# Designing a minibinder against a STAS/SEC14 domain

The surface covered by the binder lay toward the C-terminal end of the target, a STAS/SEC14 domain-containing protein from Rhodobacterales. It comprised β-strands, short helical stretches and the loops around them, with a mixture of nonpolar and charged side chains. All structures described here, and all judgments of whether an edit strengthened, weakened or maintained binding, came from computation rather than experiment.

Target sequence: MFKETLTERDDVIGLVCEGKLTETEFKQMHALLHERLGTTDNPGLVLDLTSFEGYEEPSAMLEDLKVDIAHANDFGRIAVVGERRWCTGARL

Starting binder sequence: ETLDIYLAGDDRPLVLEPLPEDDADAERNVMLYDKRLPPADADDPDMMARGGLMVDVYRDENGDFHARIEAAFPGNLDAARVAVDGVDLPTTQ

Predicted starting complex, target first:
């Protein structure tokens, strides 16, 4: 599952992911990000993956990649908290 | 208590939740991507392709905060500094 955090700030979007996430859950997350990006230019993003366990299905991984590509330059700063394997920059 | 991470030339930090107060083994692992970081490919507009800095904040054997900073790819490790409650942390690579 995921949930929004840091809702008291309009300059930063916070998200917490817990357990395995499905394609549907990533689509819901993408819709939330799209809505928030429509109201604030170049917000920060804090993505807390401390309890994240990966993708429930291969299509969830593909949807995560679509989000990354669609919004790669829409955030001013991104912080990914958690294990290094979930911090995508570390692979590249 | 806040964990403040500054990129070079930035006077507004990325503020994160503090480490758990009762866990001496607790760490905060953060991967940072910022439009101002040097890209791996100067012609690539993708922020994720710019790479980033990995910051690990932990307590050393004396209970004092320490930061380890490394580039996710070859880059300028002087681009960031880390503070807790406004006090700069000693850092290593």
């Amino acid at each position: 599952m995921f949930k929004e955090t840091l809702t008291e700030r309009d300059d930063v979007i916070g998200l917490v992911c817990e357990g395995k996430l499905t394609e549907t859950e990533f689509k819901q997350m993408h819709a939330l990000l799209h809505e928030r990006l429509g109201t604030t230019d170049n917000p920060g993003l804090v993505l807390d993956l401390t309890s994240f366990e990966g993708y429930e299905e291969p299509s969830a991984m593909l949807e995560d990649l679509k989000v990354d590509i669609a919004h790669a330059n829409d955030f001013g700063r991104i912080a990914v908290v958690g294990e290094r394997r979930w911090c995508t920059g570390a692979r590249l | 208590e806040t964990l403040d991470i500054y990129l070079a030339g930035d006077d507004r930090p990325l503020v994160l939740e503090p480490l758990p107060e009762d866990d001496a083994d607790a760490e905060r692992n953060v991967m940072l991507y910022d439009k101002r970081l040097p890209p791996a490919d100067a012609d690539d507009p993708d922020m994720m392709a710019r790479g980033g800095l990995m910051v690990d904040v932990y307590r050393d054997e004396n209970g004092d905060f320490h930061a380890r900073i490394e580039a996710a790819f070859p880059g300028n490790l002087d681009a960031a500094r880390v503070a807790v409650d406004g006090v700069d942390l000693p850092t290593t690579q």

The 93-residue starting binder could not be placed reliably on the target. Each variant was made from the working design, the best obtained up to that point, and compared with it. Edits always refer to binder residues.

## The binder's sheet and adjoining loops

The first variant changed leucine 32 to glutamine in strand 3 and methionine 54 to glutamine in strand 4, and the modelled interaction got weaker. Both edits replaced nonpolar side chains with polar amides, but with neither design reliably docked, no lost contact could be identified.

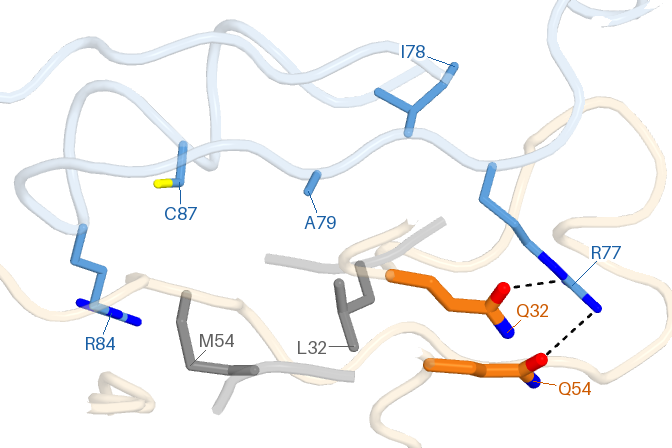
Leucine 32 to glutamine and methionine 54 to glutamine near target Arg77, Ile78, Ala79, Arg84 and Cys87, with old side chains gray, new ones orange and target residues blue. Dashes in these pictures mark polar contacts in a single prediction; the discussion ignores those that don't recur across predictions.

Changing methionine 47 to leucine, in a loop, left the modelled interaction about the same. Leu47 only grazed target Asn73, which apparently added little, and the starting design was retained.

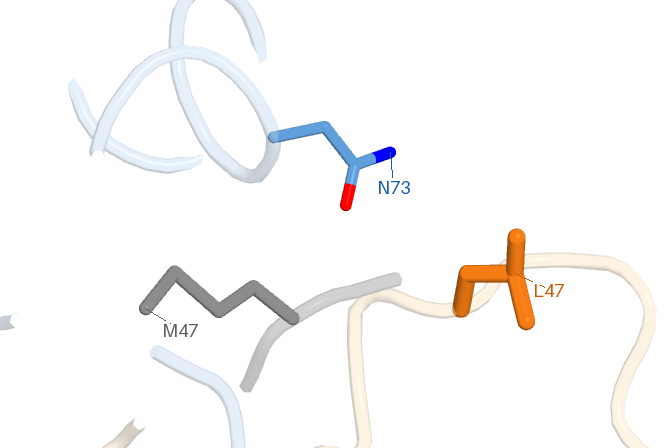
Methionine 47 to leucine beside target Asn73, with the old binder superimposed on the new pose.

Leucine 14 to phenylalanine, in strand 2, together with leucine 32 to proline weakened the modelled interaction. The binder's position remained uncertain. Proline lacks a backbone NH and fits poorly in strands, a possible cause, although the two edits were not separated.

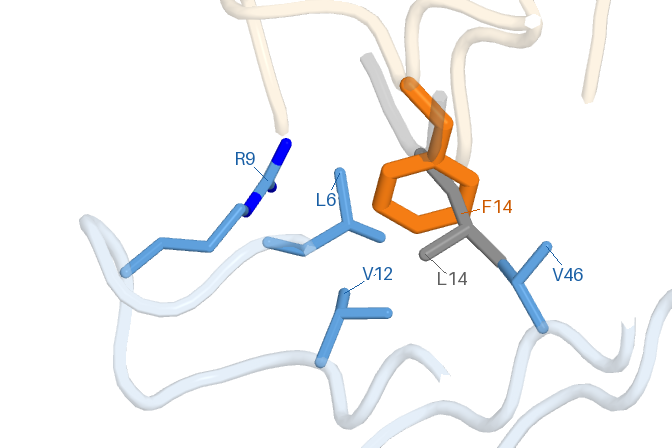
Leucine 14 to phenylalanine near target Leu6, Arg9, Val12 and Val46, with the old binder overlaid on the new pose.

With proline 13 to aspartate in a loop and valine 30 to alanine in strand 3, the modelled interaction again got weaker. The edits removed a backbone constraint and a good strand-forming residue, but there was no dependable complex to explain the result.

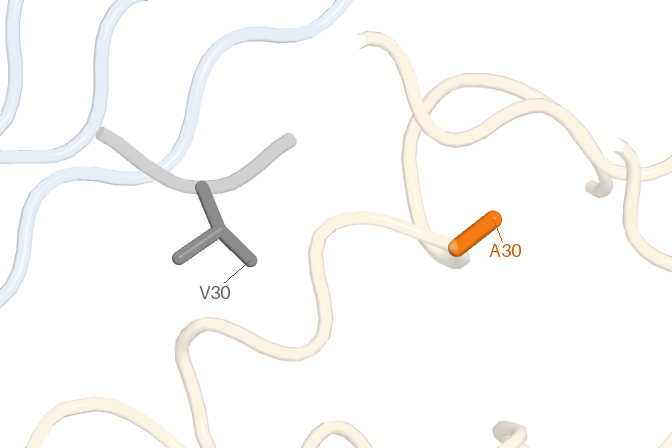
Valine 30 to alanine, with the old binder overlaid on the new pose and no target residue near enough to draw.

A variant combining tyrosine 33 to aspartate (strand 3), proline 45 to serine (a loop) and glutamate 70 to serine (strand 5) left the modelled interaction essentially unchanged. Asp33 formed a main-chain hydrogen bond with target Ile78, while neither serine made a lasting contact. The edits were not kept.

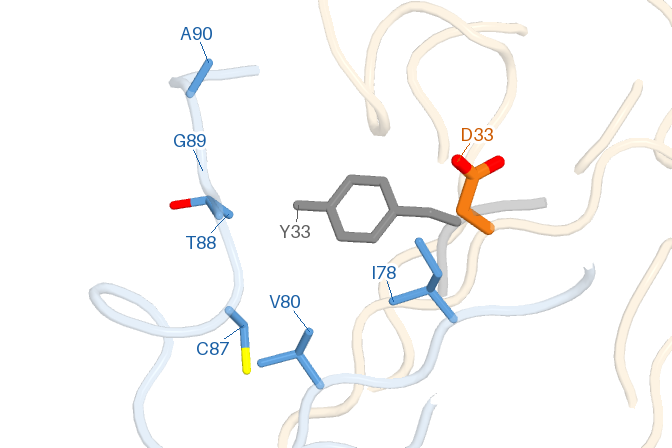
Tyrosine 33 to aspartate with target Ile78, Val80 and Cys87 to Ala90.

Leucine 32 to glutamine, now alone, made the modelled interaction weaker. Docking was still uncertain, but this variant isolated the edit. Together with the proline result, it suggested that this strand position preferred a nonpolar residue with an ordinary backbone.

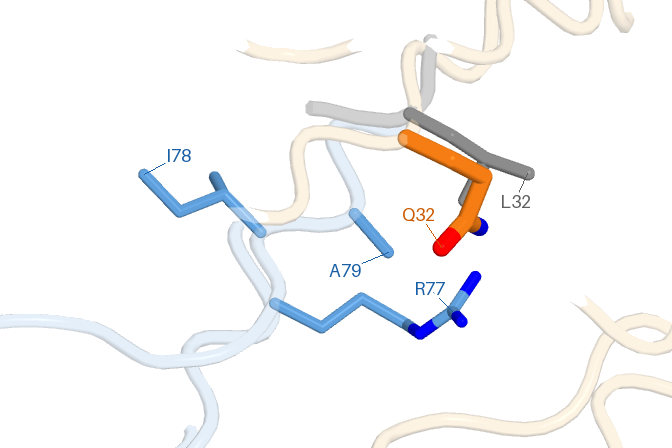
Leucine 32 to glutamine beside target Arg77, Ile78 and Ala79.

When leucine 14 to phenylalanine was paired with proline 45 to glutamate, the modelled interaction got stronger. The binder now had a defined position, with Phe14 lying against target Arg77, Ile78 and Ala79, and Glu45 brushing target Asn73. A broad aromatic ring can cover small nonpolar residues and the aliphatic stem of an arginine, so Phe14 was a plausible contributor, though not an isolated one. This variant became the working design.

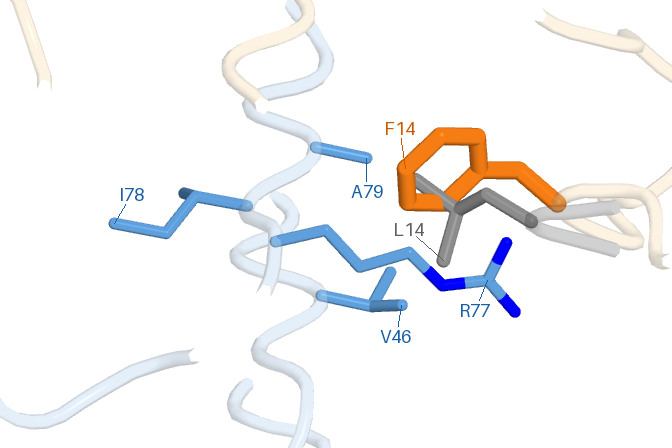
Leucine 14 to phenylalanine with target Val46, Arg77, Ile78 and Ala79.

## The paired strands and their periphery

Proline 74 to aspartate made no appreciable difference to the modelled interaction and was not retained. Neither residue at this loop position engaged the target steadily, so the added charge apparently found no partner.

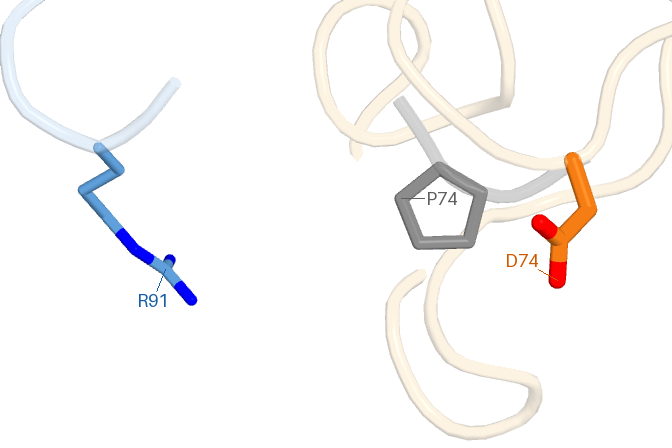
Proline 74 to aspartate, shown with target Arg91.

Changing valine 30 to lysine and methionine 31 to leucine made the modelled interaction much weaker. Val30 had rested against target Ala79 and Val81. Met31 had paired its backbone with target Val80 and laid its side chain against Cys87 and Thr88. After the edits, the binder could no longer be placed reliably. A charge on that nonpolar patch or a branched replacement for methionine may have disturbed the strand pairing.

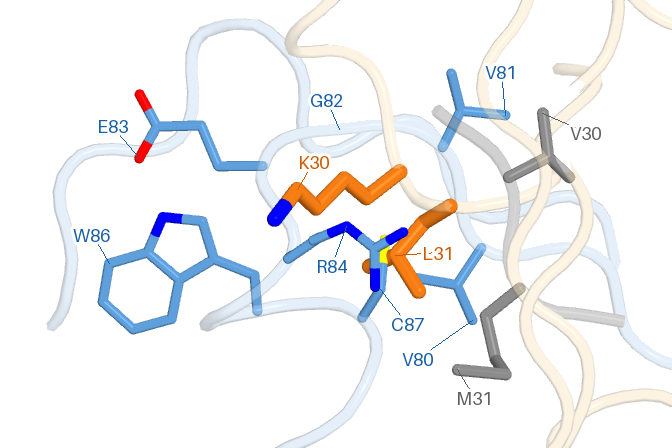
Valine 30 to lysine and methionine 31 to leucine near target Val80 to Arg84, Trp86 and Cys87, with the variant overlaid on the earlier pose.

The modelled interaction held roughly steady with aspartate 46 to leucine. This loop position exchanged a glancing contact with target Asn73 for equally light ones with Ile69 and Ala72, while binder Leu16 lost contact with target Val81. The nonpolar side chain seemed too peripheral to help and was not kept.

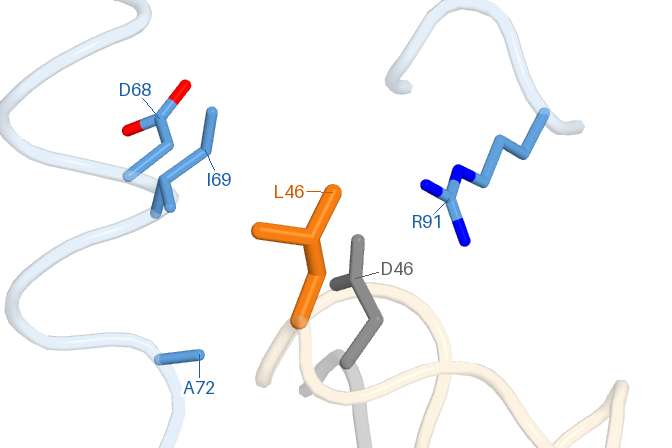
Aspartate 46 to leucine near target Asp68, Ile69, Ala72 and Arg91, with the old binder superimposed on the new pose.

Glutamate 70 to aspartate also left the modelled interaction about the same. Glu70 had formed a salt bridge with target Arg84, which the shorter aspartate did not maintain. The bridge therefore seemed to contribute little, as is common for exposed ion pairs. Glu70 stayed.

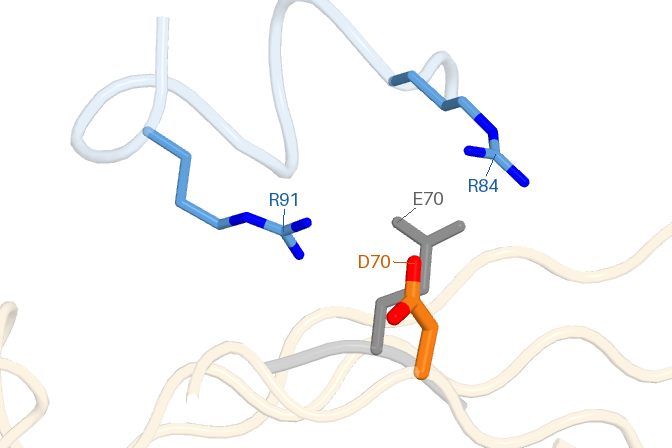
Glutamate 70 to aspartate with target Arg84 and Arg91.

Tyrosine 33 to phenylalanine with aspartate 56 to serine, in strand 4, produced no clear change in the modelled interaction. Phe33 preserved the backbone bond and side-chain contact with target Ile78, losing the hydrogen bond to the backbone of Cys87. Ser56 replaced a salt bridge to target Arg84 with a hydrogen bond, and binder Asn29 settled against that arginine. These exchanges may have been small or offsetting, and neither edit was carried forward.

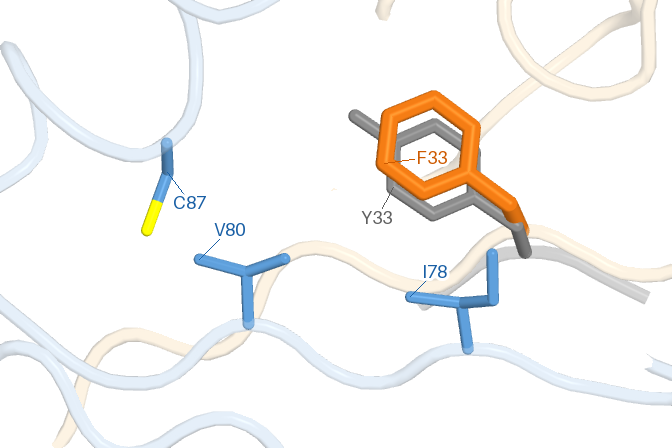
Tyrosine 33 to phenylalanine with target Ile78, Val80 and Cys87.

## The flanking loops and the sheet

With phenylalanine 73 to arginine, the modelled interaction got much stronger, and this variant became the working design. Neither side chain at this loop position made a persistent target contact, so direct contacts did not explain the gain. Elsewhere, binder Asn29 came against target Arg84, Tyr33 reached target Leu92, and Lys35 switched its hydrogen bond from the backbone of target Asn73 to Asn42. The edit may have acted indirectly, through the binder's conformation or overall charge.

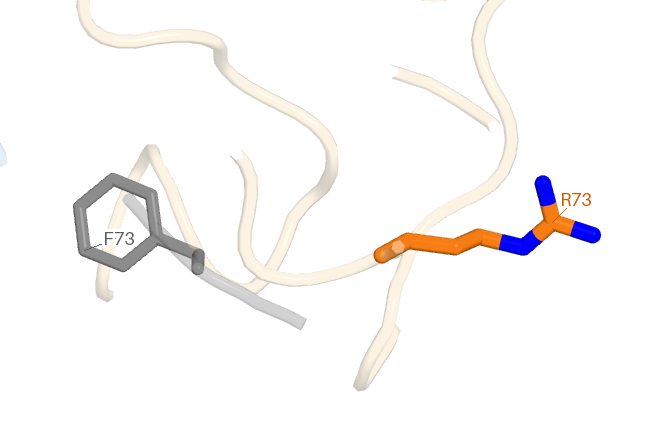
Phenylalanine 73 to arginine, with the old binder overlaid on the new pose and no target residue within drawing range.

Arginine 12 to methionine, valine 30 to proline and methionine 31 to phenylalanine together left the modelled interaction far weaker. Arg12, in a loop, had made a backbone hydrogen bond to target Arg77 despite their like charges. Val30 had covered target Ala79 and Val81, while Met31 had bonded to Val80 and touched Cys87. The variant lost any dependable placement. Proline within the pairing strand was a likely culprit, but the other edits could have contributed.

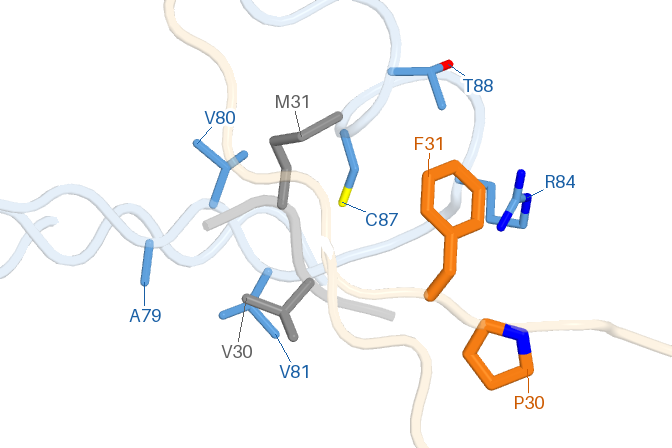
Valine 30 to proline and methionine 31 to phenylalanine near target Ala79 to Val81, Arg84, Cys87 and Thr88, with the variant superimposed on the earlier pose.

A variant carrying methionine 31 to arginine, arginine 50 to aspartate and aspartate 56 to tryptophan weakened the modelled interaction. Arg31 kept the contacts with target Val80 and Cys87. The loop residue at 50, however, lost its hydrogen bond to target Asn73 and its contact with Leu92, and Trp56 did not engage target Arg84 as aspartate had. Binder Glu45 also lost a backbone bond to target Leu92, and Met47 lost its backbone bond to Ala90 and its contact with Ile78. The cost may thus have come from loosening around strand 3.

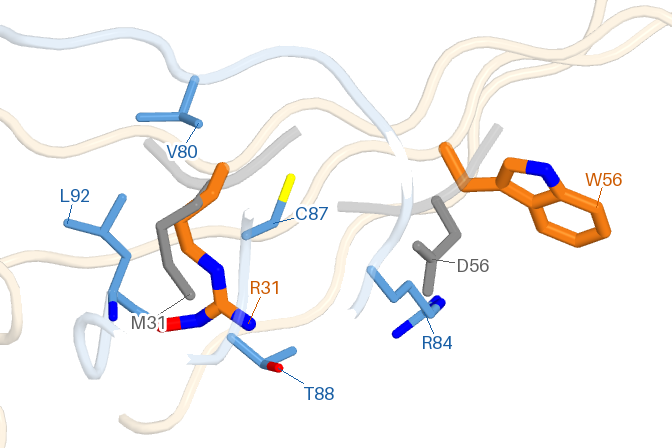
Methionine 31 to arginine and aspartate 56 to tryptophan with target Val80, Arg84, Cys87, Thr88 and Leu92.

Methionine 47 to leucine, tried on this working design, made the modelled interaction weaker. Like methionine, leucine touched target Ile78, Ala90 and Leu92 and bonded to the backbone of Ala90. It even added Arg91, but binder Val30 lost contact with target Ala79. The branched side chain may have shifted the fit, a cost that would not have shown in the poorly docked starting design.

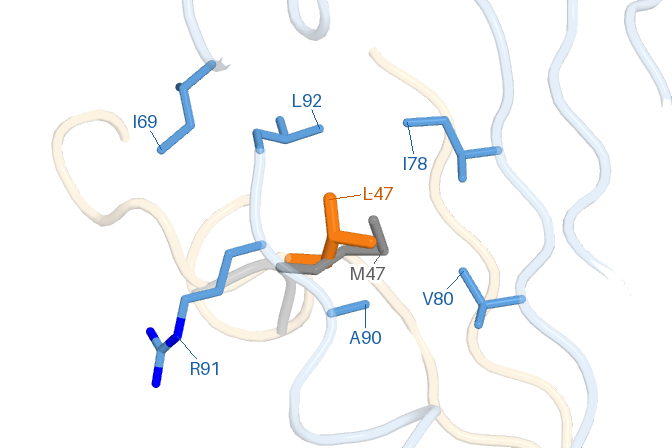
Methionine 47 to leucine among target Ile69, Ile78, Val80 and Ala90 to Leu92.

Leucine 16 to glutamine and glutamate 17 to leucine in strand 2, with histidine 66 to asparagine in strand 5, strengthened the modelled interaction. Leu16 had only skimmed target Val81. Now Leu17 lay against it, where glutamate had made no lasting contact, and positions 16 and 66 stayed clear of the target. Binder Leu7 gained contact with target Arg77, Phe14 made a backbone hydrogen bond to target Arg9, and Arg12 traded its bond to Arg77 for a salt bridge with target Asp10. Binder Lys35 released target Asn42. Better nonpolar cover of Val81 was a plausible cause, and all three edits entered the working design.

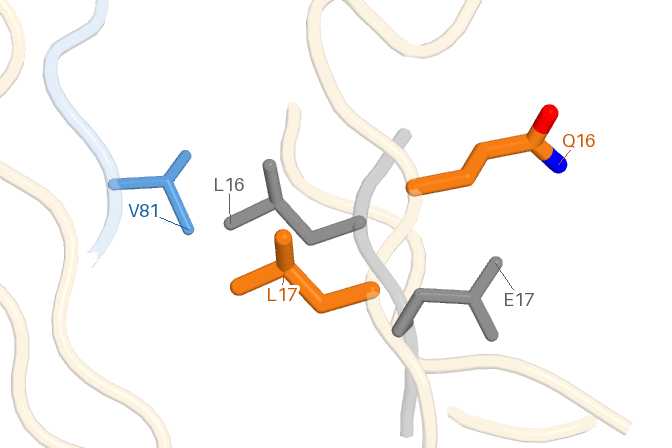
Leucine 16 to glutamine and glutamate 17 to leucine beside target Val81.

On changing phenylalanine 14 to isoleucine, the modelled interaction got weaker. Isoleucine kept the backbone bond to target Arg9 and the contacts with Arg77, Ile78 and Ala79, but no longer reached Val12 or Val46. Binder Val15 picked up target Val46 and Ala79, apparently without compensating. This single edit suggested that the larger ring filled the site better.

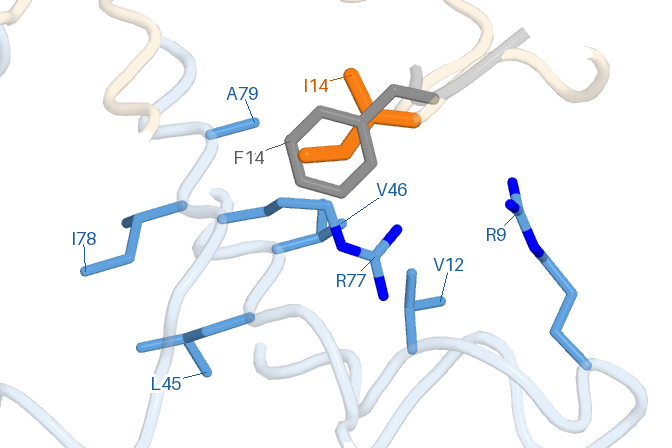
Phenylalanine 14 to isoleucine with target Arg9, Val12, Leu45, Val46 and Arg77 to Ala79.

## The complete interface

The best design carried Phe14, Gln16, Leu17, Glu45, Asn66 and Arg73. Its modelled interaction was much stronger than that of the starting design, and its interface was predicted with confidence.

Final binder sequence: ETLDIYLAGDDRPFVQLPLPEDDADAERNVMLYDKRLPPADADDEDMMARGGLMVDVYRDENGDFNARIEAARPGNLDAARVAVDGVDLPTTQ

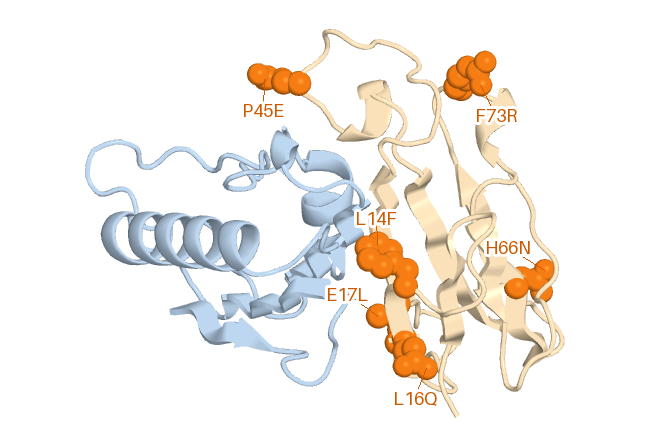
The whole final complex, with the target pale blue, the binder pale orange and side chains that differ from the start as orange spheres.

The predictions favored a binder that extended the target's sheet, with binder Asn29, Met31, Tyr33 and Lys35 pairing their backbones with target Gly82, Val80, Ile78 and Gly76. Nonpolar side chains covered this junction: binder Leu17 and Val30 against target Val81, Leu32 against Ala79, and Met31 against Val80 and Cys87. Position 14 did better with an aromatic ring than with isoleucine, spanning target Val12, Val46 and Arg77 to Ala79. Position 47 favored flexible methionine over leucine, between target Ile78 and the tail ending at Leu92.

Charged residues lined the rim, with binder Arg12 meeting target Asp10 and Asp11, Glu45 meeting Arg91, and Asp56 and Glu70 meeting Arg84. The bridges to Arg84 each appeared dispensable, whereas arginine was strongly favored over phenylalanine at binder position 73 without any steady contact. The predictions argued against glutamine at 32 and smaller branched replacements at 14 and 47. From combined edits only, they also discouraged proline in strand 3, replacing Val30, and changing Met31, Arg50 and Asp56 together.